Reshaping a minibinder for S-adenosylhomocysteine hydrolase

The starting design was a 69-residue, three-helix minibinder that lay with its second helix across the target, an S-adenosylhomocysteine hydrolase from Gammaproteobacteria, or possibly one domain of it. Every structure here, and every verdict on whether binding rose, fell or held steady, was computed rather than measured.

Target sequence: MTIQSRIQMRVKRSKRSVFLRSDFEDIAGYDQVGRVLRKLALDGLLMKIGYGLYVRARKNRITGKLMPDNDGGADGVLIEAMERLGVDYKFDDLSNMNLTGQSTQIPASVKITPKDPRFTRKITVGKQCVNTDMPEVD

Starting binder sequence: SNSKKEVIKLLLELVELIEELALSGKMKPDKGIKLLKDALNIMEYYYGNKKYREPVEEIIKKVEDYKNQ

The predicted pose of the binder on its target:
Amino acid sequence: MTIQSRIQMRVKRSKRSVFLRSDFEDIAGYDQVGRVLRKLALDGLLMKIGYGLYVRARKNRITGKLMPDNDGGADGVLIEAMERLGVDYKFDDLSNMNLTGQSTQIPASVKITPKDPRFTRKITVGKQCVNTDMPEVD
Amino acid sequence: SNSKKEVIKLLLELVELIEELALSGKMKPDKGIKLLKDALNIMEYYYGNKKYREPVEEIIKKVEDYKNQ
Repeated sequence: MTIQSRIQMRVKRSKRSVFLRSDFEDIAGYDQVGRVLRKLALDGLLMKIGYGLYVRARKNRITGKLMPDNDGGADGVLIEAMERLGVDYKFDDLSNMNLTGQSTQIPASVKITPKDPRFTRKITVGKQCVNTDMPEVD
Repeated sequence: SNSKKEVIKLLLELVELIEELALSGKMKPDKGIKLLKDALNIMEYYYGNKKYREPVEEIIKKVEDYKNQ
């Protein structure tokens, strides 16, 4: 019944995993939605991946650490985020990867980048990113 | 670091065990698939290591095929 409960319910029940502030504009004003989304991220129900951009979170069944609730992992989250923002994307080959048999549509050793150079929004999901320096790999 | 390598090694041993349990009927296939995906996500999301995506996805496919028999 509260604004937070309504937003949280929509996040929980949605078939998508990536959310924008505009996904909740029917529930509350811009600033209130923003405060609630930050609160849900602090609570571990969401993970912030960019400005106004969040992914539904869950606990990893092996370690108990938070991870995106997306079957395609970090690459799947990046793809969903760009699709939600209406941005076409491409695969840039960043390695010596030869043609390999892939069981997914996303090559393991390539970077996913926006086709339109005017798209400047920064998105970070774990060790994968768009329009920012790649996070340091341990 | 040494702890990163140790975690990856343990995750790969766990992947092998999950495959054995799921294909022998000692673990529900759907549970096995979820655990395999979570092991892969630890390697990729937290450690940036995508080297094992194809081998683990082959195991997931094996368990899926077993489930559908």

The binder's Asp38 formed salt bridges with target Arg58 and Arg61, and backbone hydrogen bonds tied it to the loop at target Asn60 and Arg61. Farther along the helix, binder Tyr45 rested against target Met47, Pro68, Val125 and Gly126, while binder Tyr46 lay along target Lys65 and Leu66. Beyond them, binder Lys50 and Arg53 paired with target Asp75.

Each mutant carried substitutions in the binder and was compared with its parent, the reference, meaning the top design at that point.

The first mutant, p.Lys50Met with p.Glu57Asp, gave a large predicted loss. Binder Lys50 had paired with target Asp75 and hydrogen-bonded to target Gln128, roles that suit a charged amine far better than methionine. Binder Glu57 had no regular partner on the target, making the lysine the likelier cause, but the mutant could not be placed reliably.

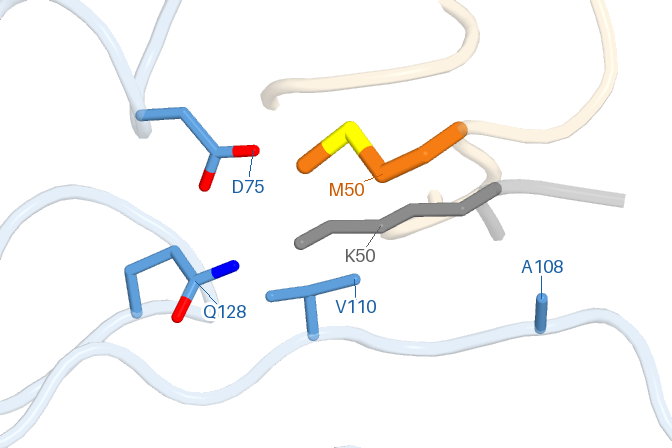
The p.Lys50Met substitution near target Asp75 and Gln128, with the old side chain in gray, the new one in orange and target residues in blue. Dashes in these pictures mark polar contacts in a single prediction; a bond that most other predictions lack is treated as absent in the text.

Combining p.Asp38Glu, p.Ala39Arg, p.Lys50Gly and p.Arg53Ile was predicted to be strongly deleterious. No trustworthy bound arrangement emerged. The substitutions lengthened the acid facing target Arg58 and Arg61, put a positive charge next to it, and removed the partners of target Asp75. Any of these could have done the damage.

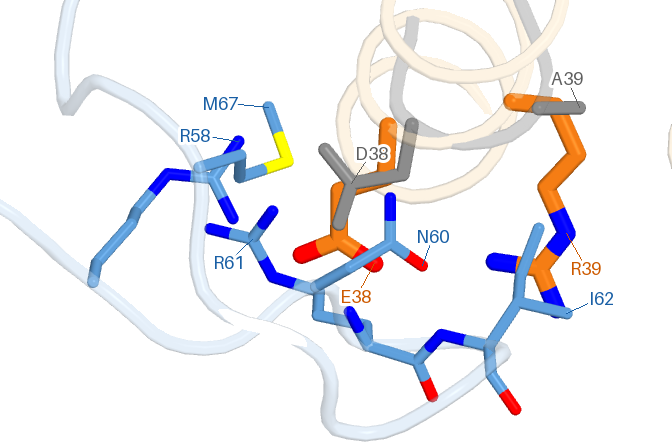
The p.Asp38Glu and p.Ala39Arg substitutions, overlaid on the earlier pose beside target Arg58, Asn60, Arg61 and Ile62.

With p.Lys4Asp and p.Tyr46Phe, predicted binding was improved. Without its hydroxyl, the ring at binder position 46 gave up a hydrogen bond to the backbone of target Leu66 and settled against target Lys65 and Met67, so that bond was apparently dispensable. Binder position 4 lost only a glancing contact with target Val137. Their separate effects were unknown, and both substitutions entered the reference.

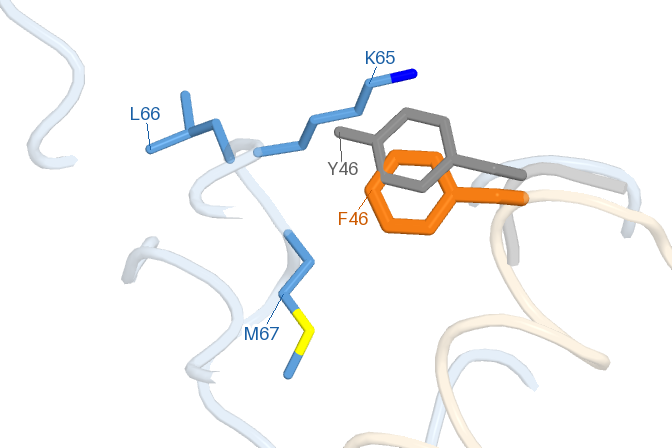
The p.Tyr46Phe substitution beside target Lys65, Leu66 and Met67.

The pair p.Lys37Phe and p.Tyr45Arg was strongly disfavored by the calculation. Binder Lys37 had formed a salt bridge with target Asp71, and binder Tyr45 had covered target Met67, Pro68, Val125 and Gly126. That largely nonpolar patch would seem a poor home for arginine, although the modelled complex was too uncertain to show what happened.

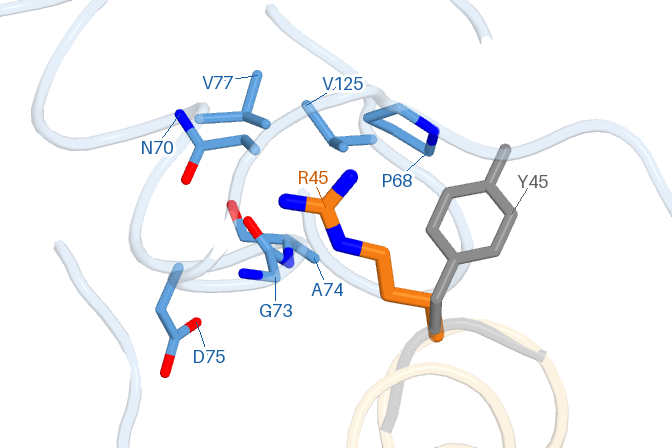
The p.Tyr45Arg substitution, superimposed on the earlier pose near target Pro68, Ala74, Asp75 and Val125.

A mutant carrying p.Asn41Ala and p.Ile42Ala was computed to be favorable. Binder Ala41 still met target Met67, while Ala42 only grazed the target loop that isoleucine had leaned on. Binder Tyr45 now reached target Ala74 and hydrogen-bonded to the backbone of target Gly126, and binder Phe46 traded target Met67 for Asn60. Smaller side chains may have let the helix seat its rings better, even though binder Lys37 lost its bridge to target Asp71. This became the reference.

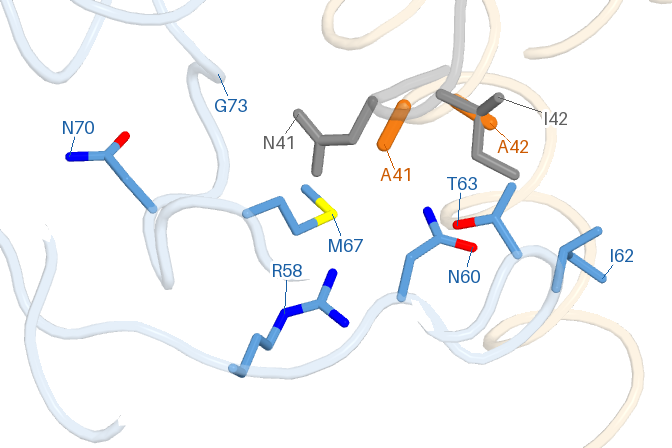
The p.Asn41Ala and p.Ile42Ala substitutions with target Asn60, Ile62, Thr63 and Met67.

Predicted binding was reduced by p.Leu11Phe with p.Met43Ile. Binder Leu11 had brushed target Ile62, but neither new side chain held a contact with the target, and binder Phe46 slipped off target Asn60. Changed packing within the binder might have been passed on to the interface.

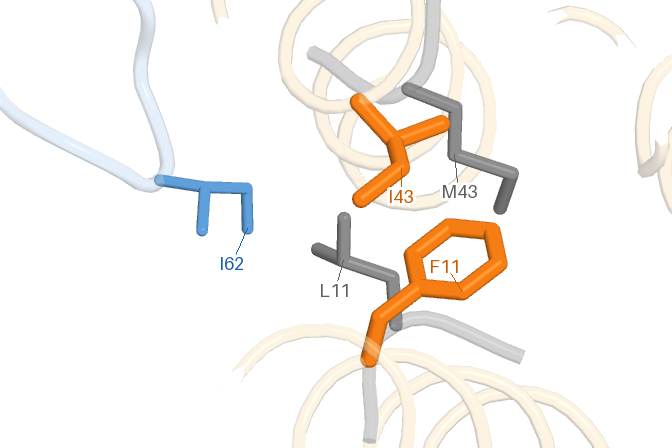
The p.Leu11Phe and p.Met43Ile substitutions with target Ile62.

Pairing p.Glu6Arg with p.Leu11Phe was also computed to be unfavorable. Binder position 6 engaged the target neither before nor after, and binder Phe46 again lost target Asn60. The repeat cast suspicion on the shared phenylalanine, perhaps too bulky for its place in the first helix.

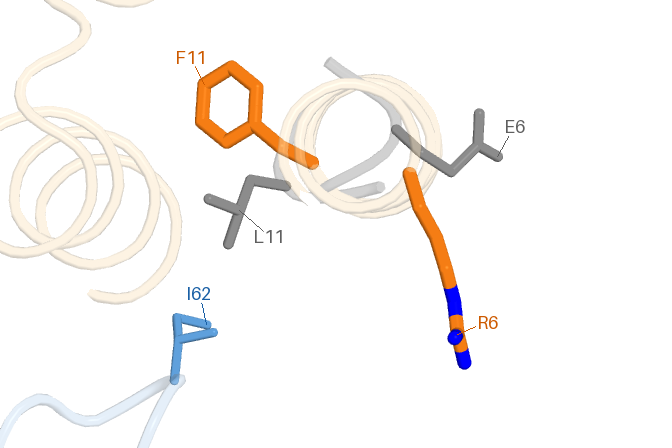
The p.Leu11Phe and p.Glu6Arg substitutions with target Ile62.

Next came p.Ala41Phe with p.Phe46Ile, and a large predicted loss. Binder Phe41 added contacts with target Pro68 and Gly73, and binder Arg53 paired with target Asp75. However, where binder Phe46 had spanned target Asn60, Thr63, Lys65 and Leu66, isoleucine kept only Lys65. The hydrogen bond from binder Tyr45 to target Gly126 also disappeared. The new contacts apparently could not pay for those lost.

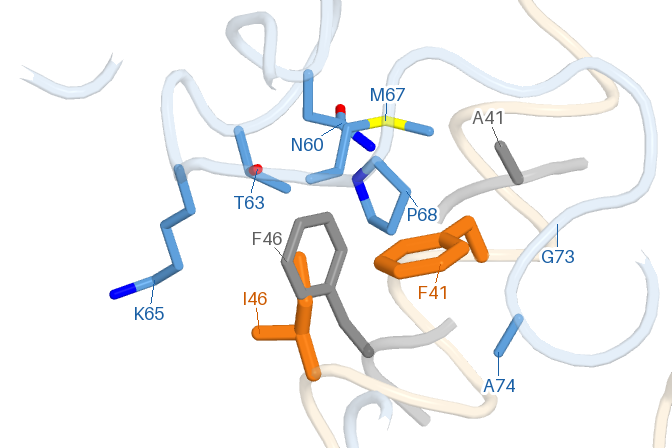
The p.Phe46Ile and p.Ala41Phe substitutions among target Asn60, Thr63, Lys65, Met67, Pro68 and Gly73.

The mutant with p.Lys5Met and p.Phe46Ile was predicted to be strongly deleterious. Binder position 5 lay outside the interface. Binder Ile46 reached target Thr63 and Lys65 but missed Asn60 and Leu66, and the hydrogen bond to target Gly126 was again absent. A short, branched side chain probably could not replace the broad face of a ring, even with the bridge from binder Lys37 to target Asp71 restored.

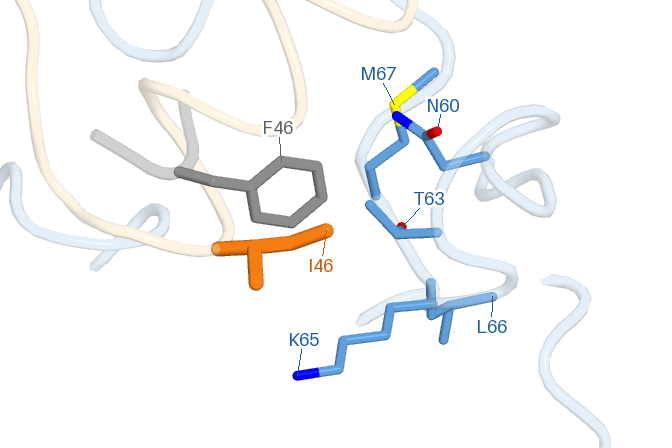
The p.Phe46Ile substitution beside target Asn60, Thr63, Lys65, Leu66 and Met67.

The calculation disfavored p.Leu11Phe combined with p.Ala41Gly. Glycine only skimmed target Met67, where the alanine methyl had rested, and binder Tyr45 came away from target Gly126. Glycine also tends to destabilize helices, but its share was unclear because binder Phe11 had already appeared in disfavored mutants.

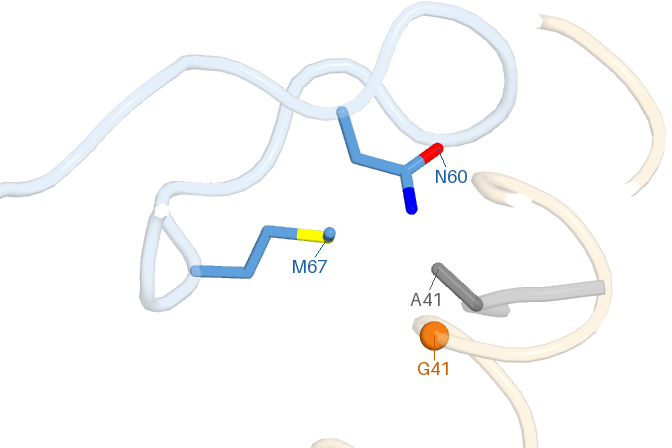
The p.Ala41Gly substitution next to target Asn60 and Met67.

Introducing p.Leu35Trp and p.Lys50Tyr brought a predicted loss. The tryptophan touched target Arg61 as well as Ile62, but the tyrosine exchanged the salt bridge with target Asp75 for contact with target Ser109. Binder Tyr45 also lost target Ala74 and its hydrogen bond to Gly126. The missing charge pair was a plausible contributor.

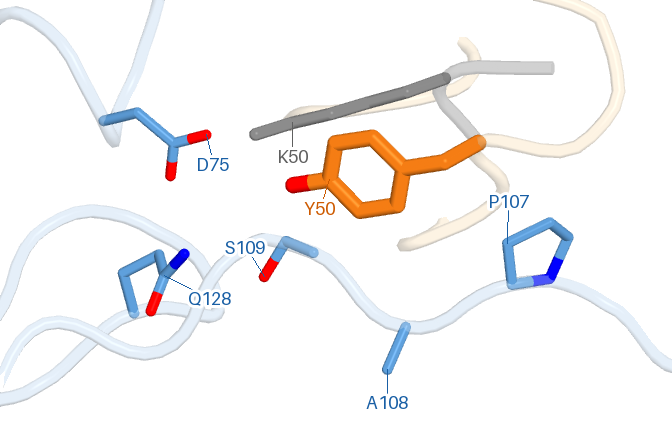
The p.Lys50Tyr substitution near target Asp75, Ser109 and Gln128.

With p.Tyr47Arg and p.Lys50Arg, predicted binding was sharply reduced. Binder Arg47 found a salt bridge with target Asp138 and a hydrogen bond to the backbone of target Val137, while binder Arg50 failed to pair with target Asp75. The whole binder shifted, taking its Tyr45 off target Met67, Pro68 and Ala74. Keeping a positive charge at position 50 was thus insufficient here, possibly because the other arginine drew the binder out of place.

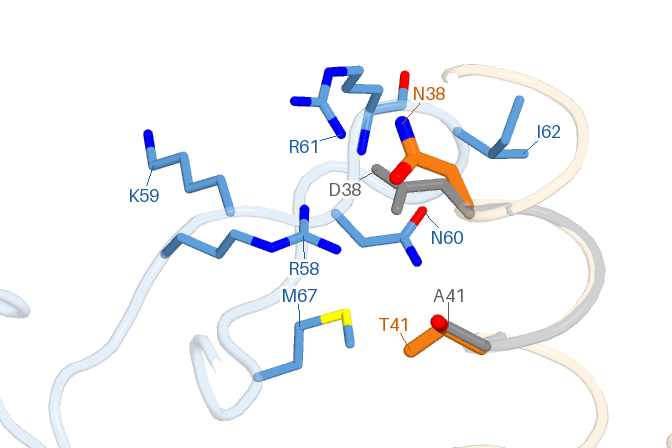
The p.Asp38Asn and p.Ala41Thr substitutions, overlaid on the earlier pose beside target Arg58, Asn60, Arg61 and Met67.

Made from the same reference just before that arginine mutant, the set p.Lys34Leu, p.Leu35Lys, p.Asp38Asn and p.Ala41Thr was computed to be highly unfavorable. Its position on the target remained unresolved. Asparagine lacks the charge with which binder Asp38 had held target Arg58 and Arg61, a likely cause, though the other substitutions also altered residues touching target Arg61, Ile62 and Met67.

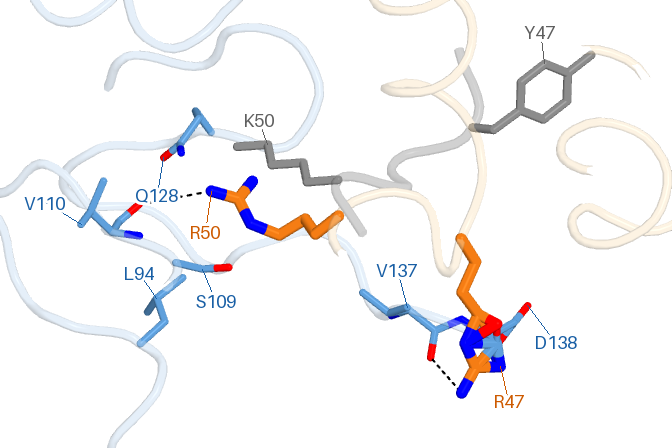
The p.Lys50Arg and p.Tyr47Arg substitutions near target Ser109, Val110, Val137 and Asp138, with the old binder overlaid on the new pose.

Together, p.Ala39Thr, p.Val56Ile, p.Ile59Ser and p.Lys62Arg were predicted to be beneficial. Binder Thr39 only brushed target Ile62, as alanine had, and the other sites lay in the third helix without lasting target partners. The contacts did not explain the gain. All four substitutions were carried into the reference.

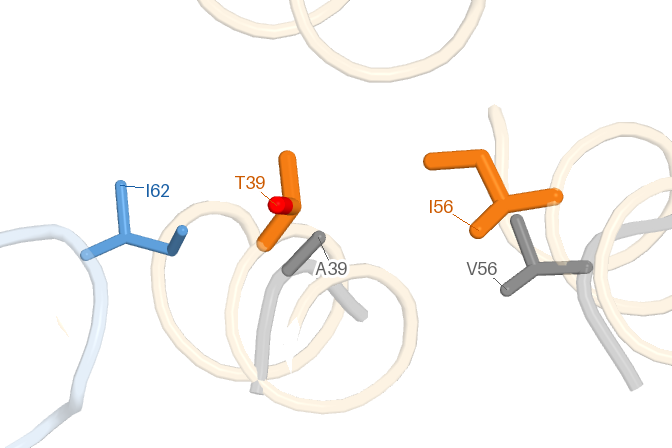
The p.Ala39Thr and p.Val56Ile substitutions with target Ile62.

The combination of p.Lys34Leu, p.Met43Ile, p.Glu54Lys and p.Ser59Ile was predicted to be roughly neutral. Binder Leu34 lay against target Arg61 as the lysine had, although binder Leu35 lost its contact there. The other sites stayed clear of the target. Position 34 seemed to need no charge, and the reference was kept as it was.

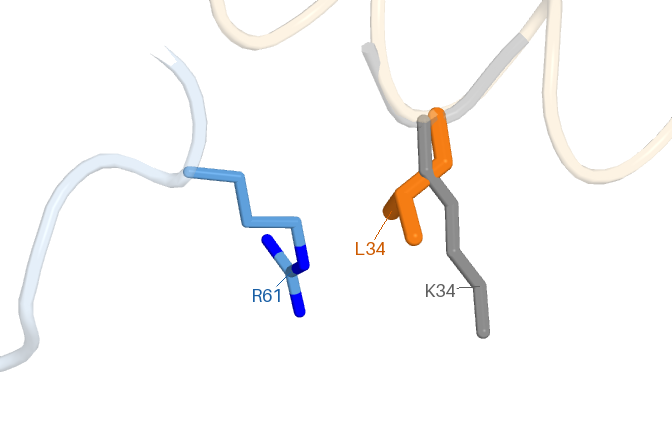
The p.Lys34Leu substitution beside target Arg61.

For p.Ala41Met with p.Tyr52Trp, the result was a predicted loss. The tryptophan found no stable partner, but the methionine stretched from target Met67 to Pro68, Asn70, Gly73 and Ala74, and the binder shifted. Its Tyr45 lost target Ala74 and the hydrogen bond to Gly126, and its Phe46 lost target Asn60. Bulk at binder position 41 may have gained contacts at the rings' expense.

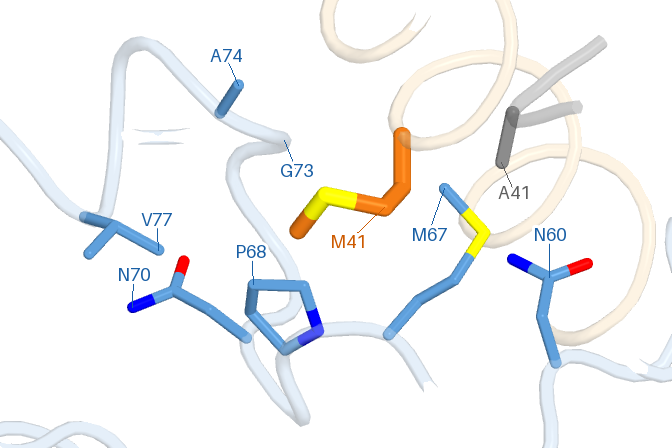
The p.Ala41Met substitution among target Met67, Pro68, Asn70, Gly73 and Ala74.

The calculation strongly disfavored p.Asp38Gln with p.Ala42Gln. There was no dependable complex to inspect. One glutamine removed the negative charge facing target Arg58 and Arg61, and the other may have crowded target Asn60 and Thr63.

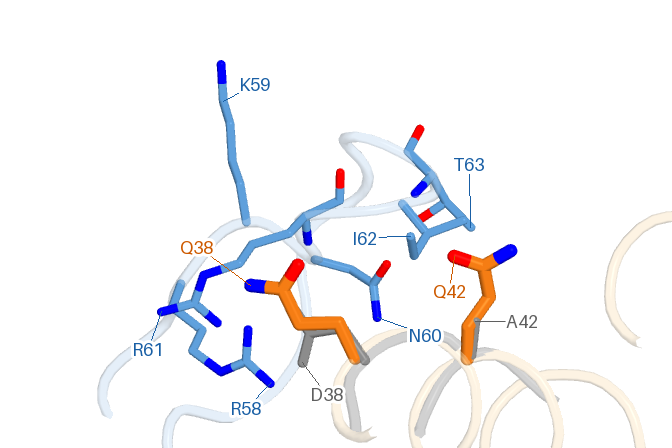
The p.Asp38Gln and p.Ala42Gln substitutions, superimposed on the earlier pose near target Arg58, Asn60, Arg61 and Thr63.

Predicted binding was reduced in the mutant with p.Tyr45Phe, p.Phe46Tyr, p.Lys51Glu and p.Gln69Asn. Binder Phe45 picked up target Met47 but lost target Ala74 and the hydrogen bond to Gly126. Binder Tyr46 gained hydrogen bonds to target Thr63 and the backbone of Lys65 and Leu66, while the two loop substitutions stayed off the target. A hydroxyl therefore seemed more useful at binder position 45 than at 46.

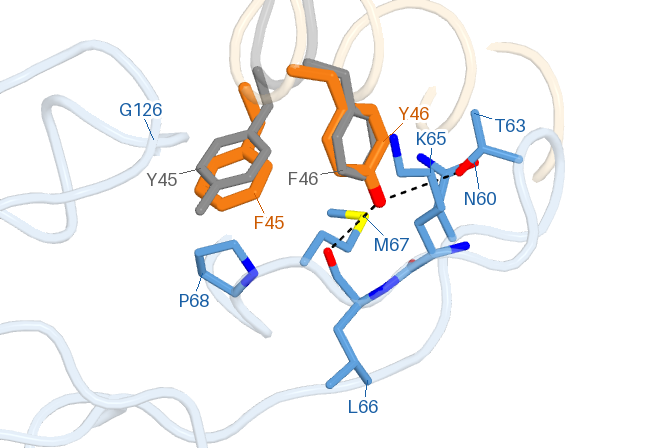
The p.Tyr45Phe and p.Phe46Tyr substitutions with target Thr63, Lys65, Leu66, Pro68 and Gly126.

The best design overall carried p.Lys4Asp, p.Ala39Thr, p.Asn41Ala, p.Ile42Ala, p.Tyr46Phe, p.Val56Ile, p.Ile59Ser and p.Lys62Arg. It showed a large predicted gain over the start, and its interface was modelled with confidence.

Final binder sequence: SNSDKEVIKLLLELVELIEELALSGKMKPDKGIKLLKDTLAAMEYFYGNKKYREPIEESIKRVEDYKNQ

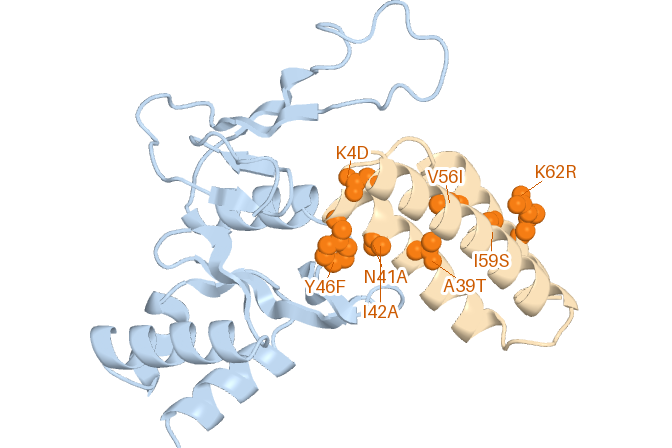
The final complex, with the target in pale blue, the binder in pale orange and side chains that differ from the start as orange spheres.

Against this target, the predictions favored a binder helix with charge pairs flanking an aromatic center. On one side was binder Asp38, facing target Arg58 and Arg61, and on the other binder Lys50, facing target Asp75. Every mutant that replaced either was disfavored, even when the charge was kept, though each had other substitutions too. Between them, the preferred binder residues were Tyr45, covering target Met67, Pro68, Ala74 and Val125 and hydrogen-bonding to Gly126, and Phe46, spread across target Asn60, Thr63, Lys65 and Leu66. Binder Leu14 and Leu35 gave target Ile62 nonpolar neighbors.

The predictions also favored alanines at binder positions 41 and 42, probably because they left room for the rings to settle. They argued against bulk or glycine at 41, phenylalanine at 11, arginine at 45 and isoleucine at 46, and more generally against new contacts that came at the cost of dislodging binder Tyr45 or Phe46.